# Fitting a minibinder to the helices of MICAL1

The surface this binder covers is mostly helical, with greasy side chains set among acidic and basic ones. It belongs to the F-actin monooxygenase MICAL1 from Elasmobranchii, the sharks and rays, and the sequence used may be just one domain of the protein.

Target sequence: MMQSWFTLVQDKNKLLNEESELMISARELELQDQKSRLEQELRRYMDMDASLKTKEDKLEEERIFQEMIEVVKMRDRLVTVLEQQRLQEMEQHAVLVPGAAAKDLSTSASITWT

The starting minibinder, 87 residues long: MSRRERIERRREFRRGRRELLRVILELLRNGNDDNAREVLRLYLEFDNIDWVFDVFGDDDDPAYEWLFETAYPEMKDALRRARRLAR

A model of the two together, with the target as the first chain:
Amino acid sequence: MMQSWFTLVQDKNKLLNEESELMISARELELQDQKSRLEQELRRYMDMDASLKTKEDKLEEERIFQEMIEVVKMRDRLVTVLEQQRLQEMEQHAVLVPGAAAKDLSTSASITWT
Amino acid sequence: MSRRERIERRREFRRGRRELLRVILELLRNGNDDNAREVLRLYLEFDNIDWVFDVFGDDDDPAYEWLFETAYPEMKDALRRARRLAR
């Protein structure tokens, strides 16, 4: 009786963690795609002869550079959050359930969720 | 190369990338935009290398060992140069 209630609480916490990790990973993939598009544009300007750049070219290059900086900053923040969540999952397993093998398979279970 | 060695080298690439970003932000705070753009160029090369490892996901592909061995000395040079620009 009490064991089944305890298991339900553990299962709920596991599901909430997996949902959070999926949302952050999806956002990371969006930022990676945005980074790739910005990088392609930025390299075109960086490969131009500086003497051939107009004032408009230089302003657009600066705009793209600043946008790239914001994207890479946000991506680094998400990677840090994912690492922190992974450490929290390890700590939670060490206290409640020592079955690490189930955690190793959690990625596959997350895919079947949707 | 062993699975443990590949994991550790990927962690080292990620640490180097994070350090490059820290240098970029420091240079921007100091108003040194030209050097920040140079370090961003280096950052993007290592970010692209790490992404290739993520996309191809096969721990046993010998092409990853070749790419890693080629890129590793360049990463050390890039970090040394970036730290010098931040002094």

Every structure here is computed, and every binding outcome is inferred from those models rather than measured. Each trial mutates the binder and compares the result with the working design, the best one so far.

## 1. In which direction do Y43D and D47N push predicted binding?

Steeply downward, and the model can no longer place the binder reliably. On binder helix 2, Y43 rests against target V72, while D47 forms salt bridges with target K35 and R75. The mutations remove an aromatic ring and a complementary charge together, so either could be responsible.

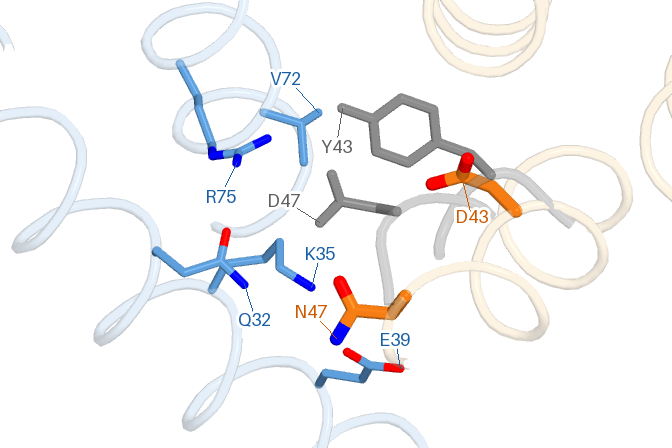
Y43D and D47N laid onto the earlier pose near target K35, V72 and R75, with old side chains gray, new ones orange and target residues blue. Each close-up shows one of several predicted models, with close polar atoms joined by dashes; some don't hold up in repeat predictions, and the text doesn't count them.

## 2. Up, down or flat: predicted binding after R18Q and E45S?

Down. On binder helix 1, Q18 hydrogen-bonds to target D76 and T80 but gives up arginine's salt bridge with D76. On helix 2, S45 loses the salt bridge to target R43. Neutral polar groups seem to be poor substitutes for at least one of these charges.

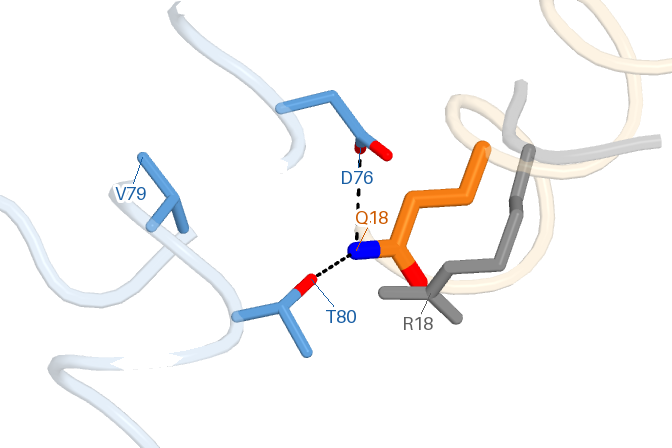
R18Q beside target D76, V79 and T80.

## 3. Is the Y43L variant predicted to bind more tightly or more loosely?

Far more loosely, with no trustworthy docking arrangement. Leucine is hydrophobic enough to suit target V72, yet it fails here as aspartate did in trial 1. The site probably needs tyrosine's shape, reach or hydroxyl group.

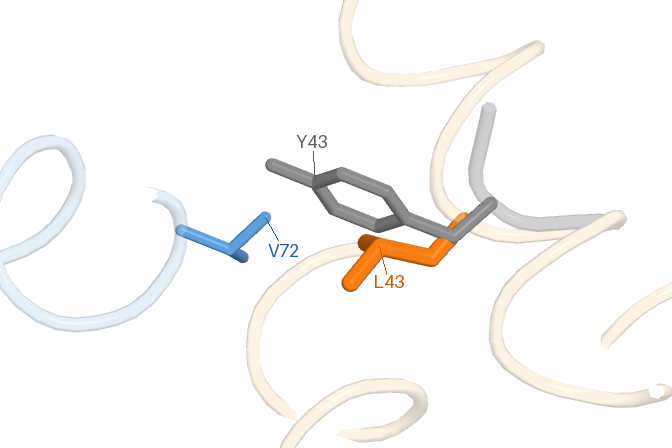
Y43L next to target V72.

## 4. Which way do E45I and N48D move modelled binding?

Sharply down. Binder I45 gives up the pairing with target R43. Binder N48 hydrogen-bonds to both target K35 and E39, whereas D48 gains a salt bridge with K35 but brings negative charge up against E39. Binder D47 also stops nestling against K35. A neutral amide may suit this mixed-charge spot better, though the two mutations can't be separated.

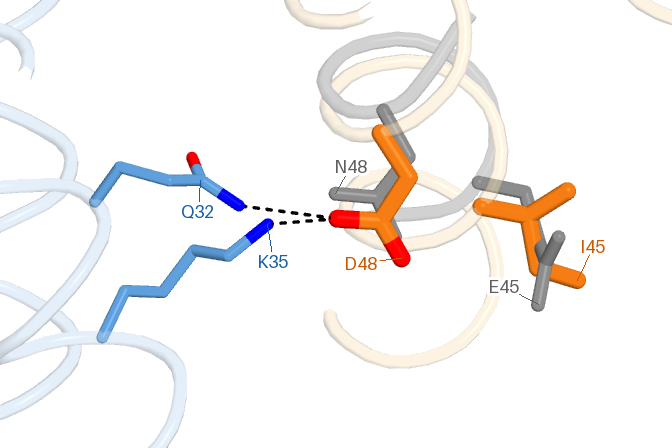
N48D and E45I with target Q32 and K35, the old binder overlaid on the new pose.

## 5. Does predicted binding rise, fall or stay flat after M75R?

It stays about flat. Neither side chain at this helix 3 position keeps hold of the target. Elsewhere, binder Y43 gains a hydrogen bond to target R75, and binder L40 loses touch with target I69. The starting design remains the working design.

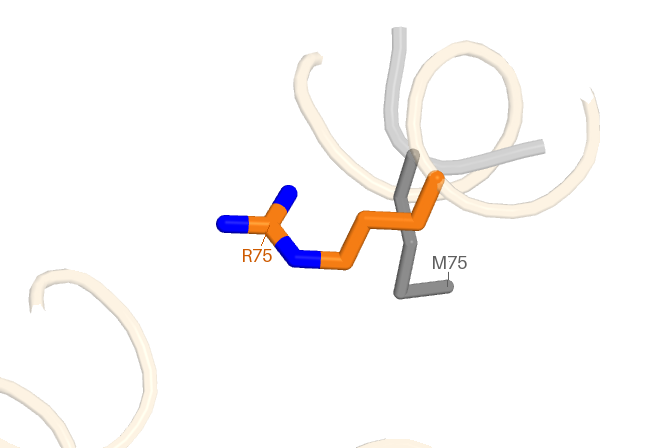
M75R, with no target residue near enough to draw.

## 6. Do R17I and R41N make for a tighter or looser predicted binder?

Looser. Binder I17 removes a positive charge near target R75, which looks helpful, but N41 loses arginine's contact with target M46. The binder resettles, bringing its I7 against target E83 and L87 while its L21, L25 and L28 lose contacts. Any relief from repulsion appears to be outweighed.

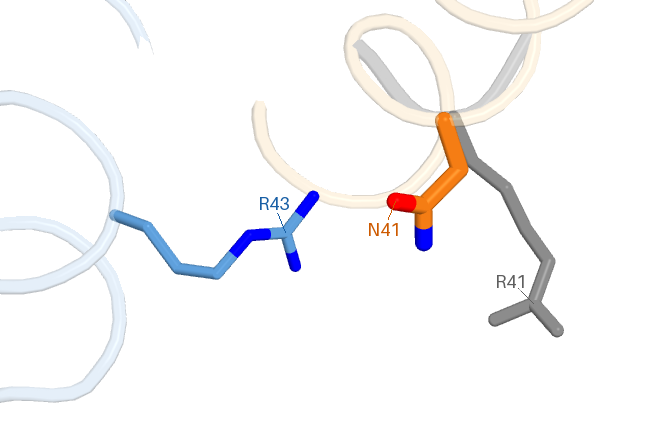
R41N near target R43, the old binder overlaid on the new pose.

## 7. In which direction do R37L and R41K push predicted binding?

Far downward. On binder helix 2, L37 touches target M46 and F65 but cannot reproduce arginine's salt bridge with target E62. Binder K41 still touches M46. The lost charge pair is the visible suspect, although R41K may contribute.

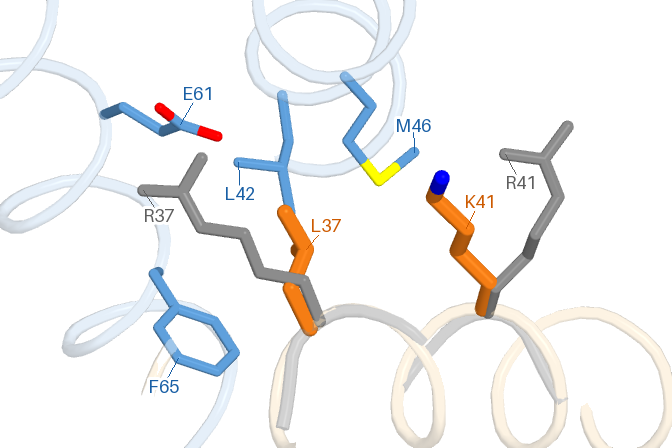
R37L and R41K among target L42, M46, E61 and F65, the old binder overlaid on the new pose.

## 8. Up, down or flat: modelled binding after D47K and W51A?

Far down, and the binder's placement becomes uncertain. D47K puts a positive charge where aspartate pairs with target K35 and R75. W51A strips away the ring that covers target L29 and Q32. Either repulsion or lost packing could account for the drop.

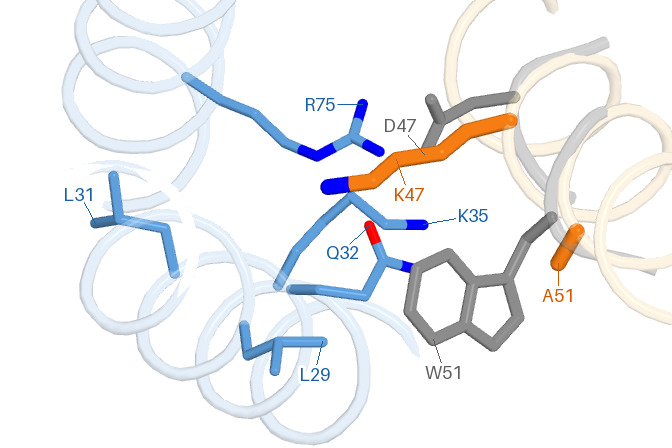
D47K and W51A laid onto the earlier pose near target L29, Q32, K35 and R75.

## 9. Is predicted binding tighter or looser with L40V and E45I?

Much looser, with no dependable model of the complex. Binder L40 fits against the hydrophobic patch of target F65, M68 and I69, which the shorter valine may struggle to reach. E45I again removes the charge opposite target R43, so the cost cannot be assigned to valine alone.

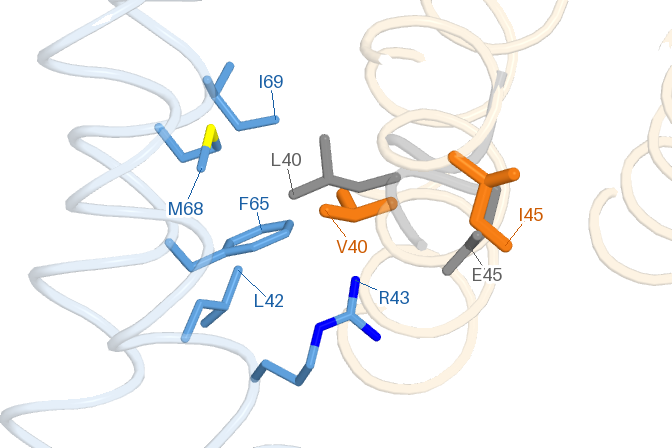
L40V and E45I with target R43, F65, M68 and I69.

## 10. Where do R37F and E45W send predicted binding?

Downward. Binder F37 spreads across target L42, M46 and F65, but the salt bridge to target E62 disappears, and binder W45 finds no lasting partner. The complex rearranges, bringing binder Y72 and M75 against target W113. The added hydrophobic contact apparently does not repay the lost charge pairs.

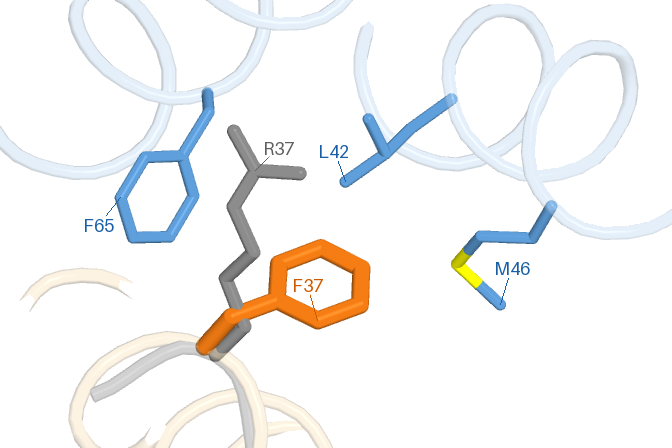
R37F against target L42, M46 and F65, the old binder overlaid on the new pose.

## 11. Up, down or flat: predicted binding after L25E?

Essentially flat, so the mutation is not kept. On binder helix 1, glutamate preserves leucine's contact with target K73 and adds a salt bridge to it, while binder R14 gains contact with target V79. The new ion pair may only offset the cost of drawing charged groups out of water.

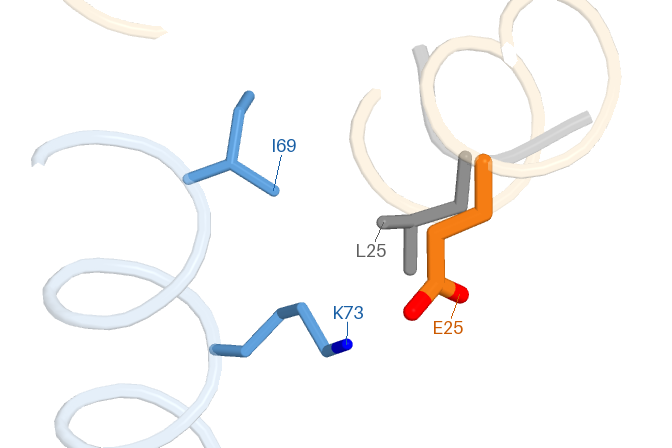
L25E beside target I69 and K73.

## 12. Is the Y72F variant a tighter or looser binder in the model?

Tighter, and Y72F enters the working design. On binder helix 3, tyrosine has no lasting target contact, but phenylalanine settles against W113 near the target's C-terminus. As the binder repositions, its E12 makes a backbone hydrogen bond with W113, and its R11 and R14 meet target L87 and V79. Removing the hydroxyl may favor a more hydrophobic fit, with some of the benefit arising along helix 1.

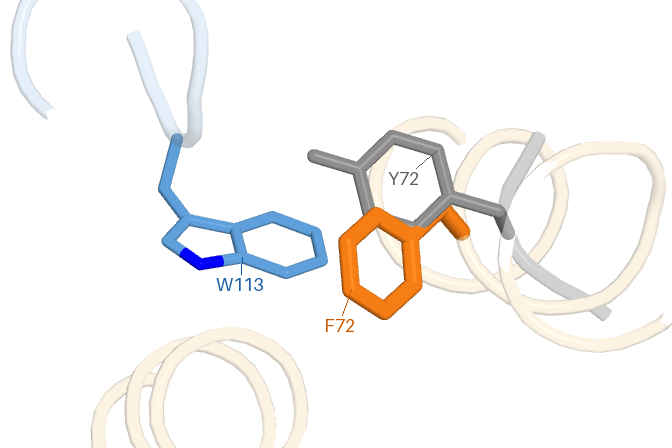
Y72F with target W113, the old binder overlaid on the new pose.

## 13. In which direction does R14Q push predicted binding?

Steeply downward. Binder R14 lies along target V79 and forms a salt bridge with target E83; the shorter, neutral glutamine only grazes them. The binder moves, its R18 loses the bonds to target D76 and T80, and its R83 releases the backbone of target W113. Arginine's length and charge seem to hold helix 1 in place.

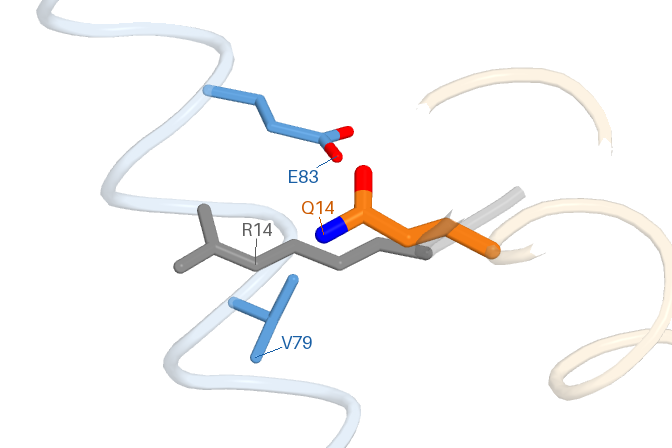
R14Q near target V79 and E83.

## 14. Does modelled binding go up, down or nowhere after R37K and F68V?

Up, and both mutations join Y72F in the working design. Binder K37 keeps arginine's contacts with target E62 and F65 and adds a salt bridge to target E61. Unlike leucine or phenylalanine, it retains the charge this acidic patch seems to favor. Position 68, on binder helix 3, has no regular target contact before or after, but binder W51 now reaches target I24. Either mutation could supply the gain.

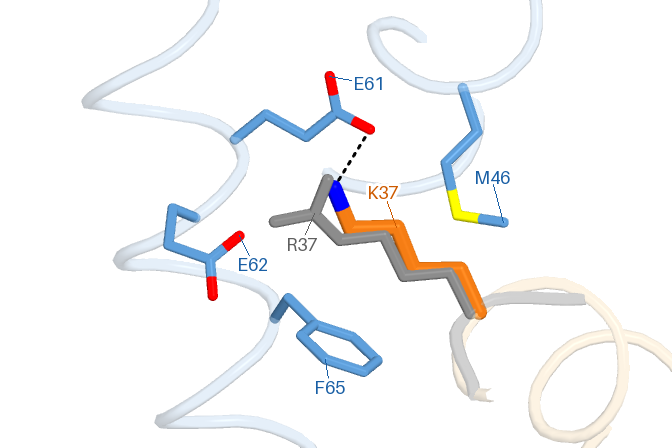
R37K with target M46, E61, E62 and F65, the old binder overlaid on the new pose.

## 15. Does E45D tighten or loosen predicted binding?

It loosens it. Aspartate keeps the salt bridge with target R43, but the binder slides, parting its I7 from target R86 and its W51 from target I24. The shorter side chain may preserve the pairing at the expense of fit elsewhere, suggesting that length matters here.

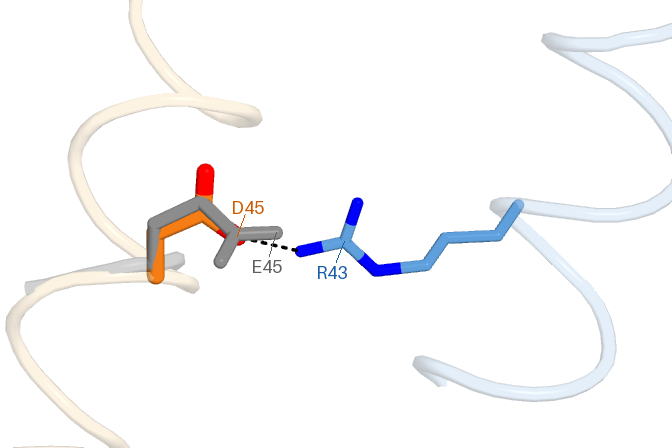
E45D opposite target R43.

## 16. Which way do R14Q and I24V move predicted binding?

Far down. Binder Q14 again only brushes target V79 and E83, while binder position 24 skims target I69 with either side chain. Binder R18 picks up a salt bridge with E83, but binder I7 comes away from target R86 and M90. Given trial 13, R14Q is probably enough to explain this.

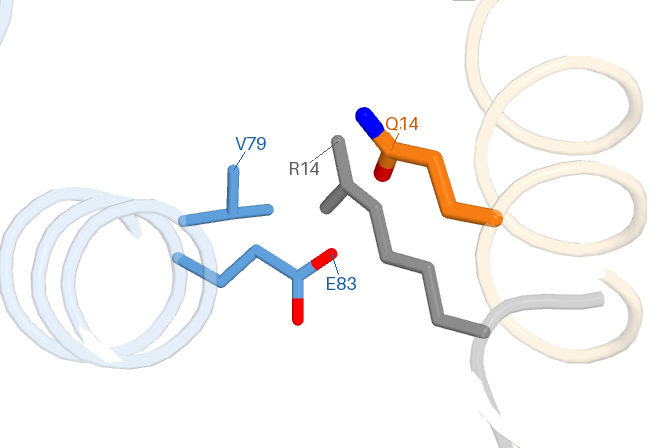
R14Q beside target V79 and E83.

## 17. Up, down or flat: predicted binding after R18H and F56P?

Down by a large margin. Binder H18 still hydrogen-bonds to target D76 but loses the salt bridge and the bond to target T80. On helix 2, P56 abandons phenylalanine's contacts with target V9, K12, N13 and L16, and proline may also distort the helix. The binder changes position, and both mutations are plausible causes.

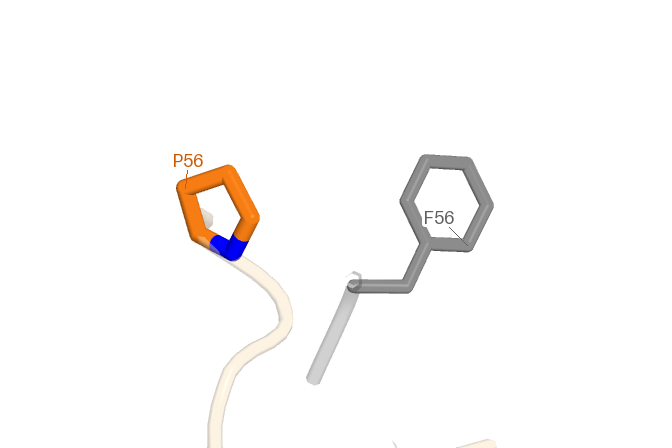
F56P with no target residue near enough to draw, the old binder overlaid on the new pose.

## 18. Is the E8R variant expected to bind more tightly or more loosely?

Neither; predicted affinity roughly matches the working design, which stays unchanged. Early in binder helix 1, glutamate has no regular partner and arginine only grazes target S106 and S110. The position seems too peripheral for a charge reversal to matter much.

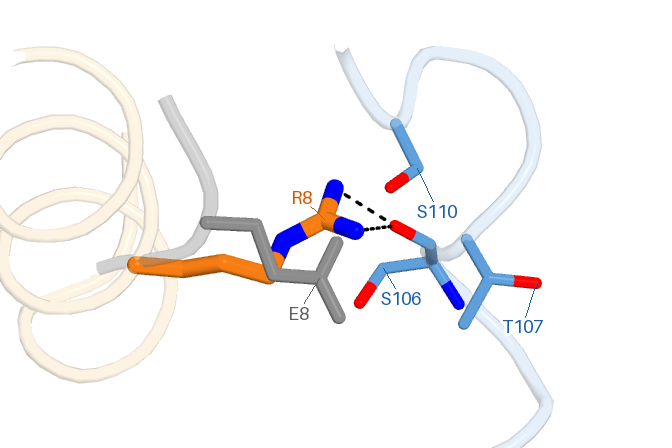
E8R near target S106, T107 and S110.

## 19. In which direction does M75R push predicted binding in the current working design?

Sharply downward, in contrast to trial 5. Binder position 75 still makes no lasting target contact, yet the complex rearranges: binder I7 leaves target R86 and M90, and binder R18 pairs with target E83. Local contacts don't explain the drop, but the effect evidently depends on the rest of the design.

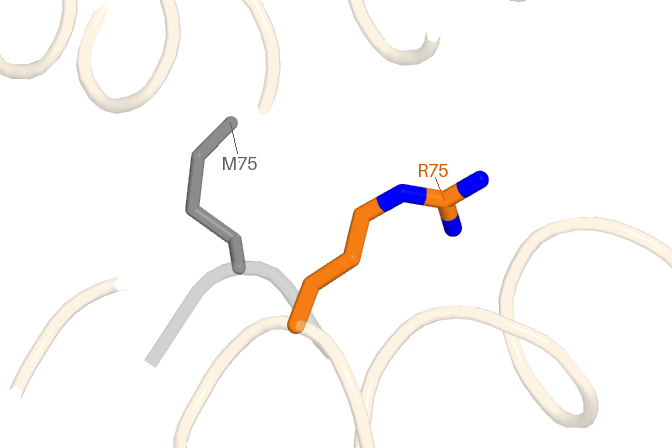
M75R, with no target residue within drawing range.

## What this target wants from a binder

The best design carries R37K, F68V and Y72F. It is predicted to bind far better than the start, with a confidently modelled interface.

Final sequence: MSRRERIERRREFRRGRRELLRVILELLRNGNDDNAKEVLRLYLEFDNIDWVFDVFGDDDDPAYEWLVETAFPEMKDALRRARRLAR

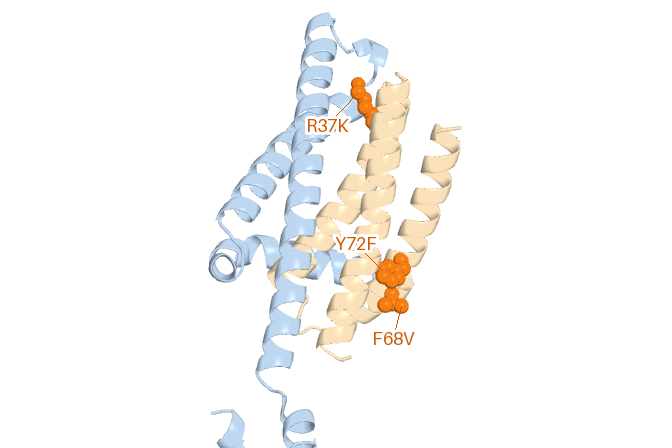
The final complex, with the target pale blue, the binder pale orange and side chains that differ from the start as orange spheres.

The predictions favor long, charged binder side chains opposite the target's charges. Single mutations support arginine at 14, facing target E83, and glutamate at 45, facing target R43. Paired mutations suggest keeping R18 opposite target D76, a positive residue at 37 opposite target E61 and E62, D47 against target K35 and R75, and neutral N48 between target K35 and E39.

For packing, the models favor the binder's tyrosine at 43 against target V72. Binder L40, W51 and F56 also cover hydrophobic target residues, though none is tested alone. Phenylalanine is favored over tyrosine at binder position 72, even though its contact with target W113 does not persist in the final model.

The predictions argue against shortening these side chains, trading salt bridges for hydrophobic bulk, or assuming that a mutation tolerated in one design, such as M75R, will be tolerated in the next.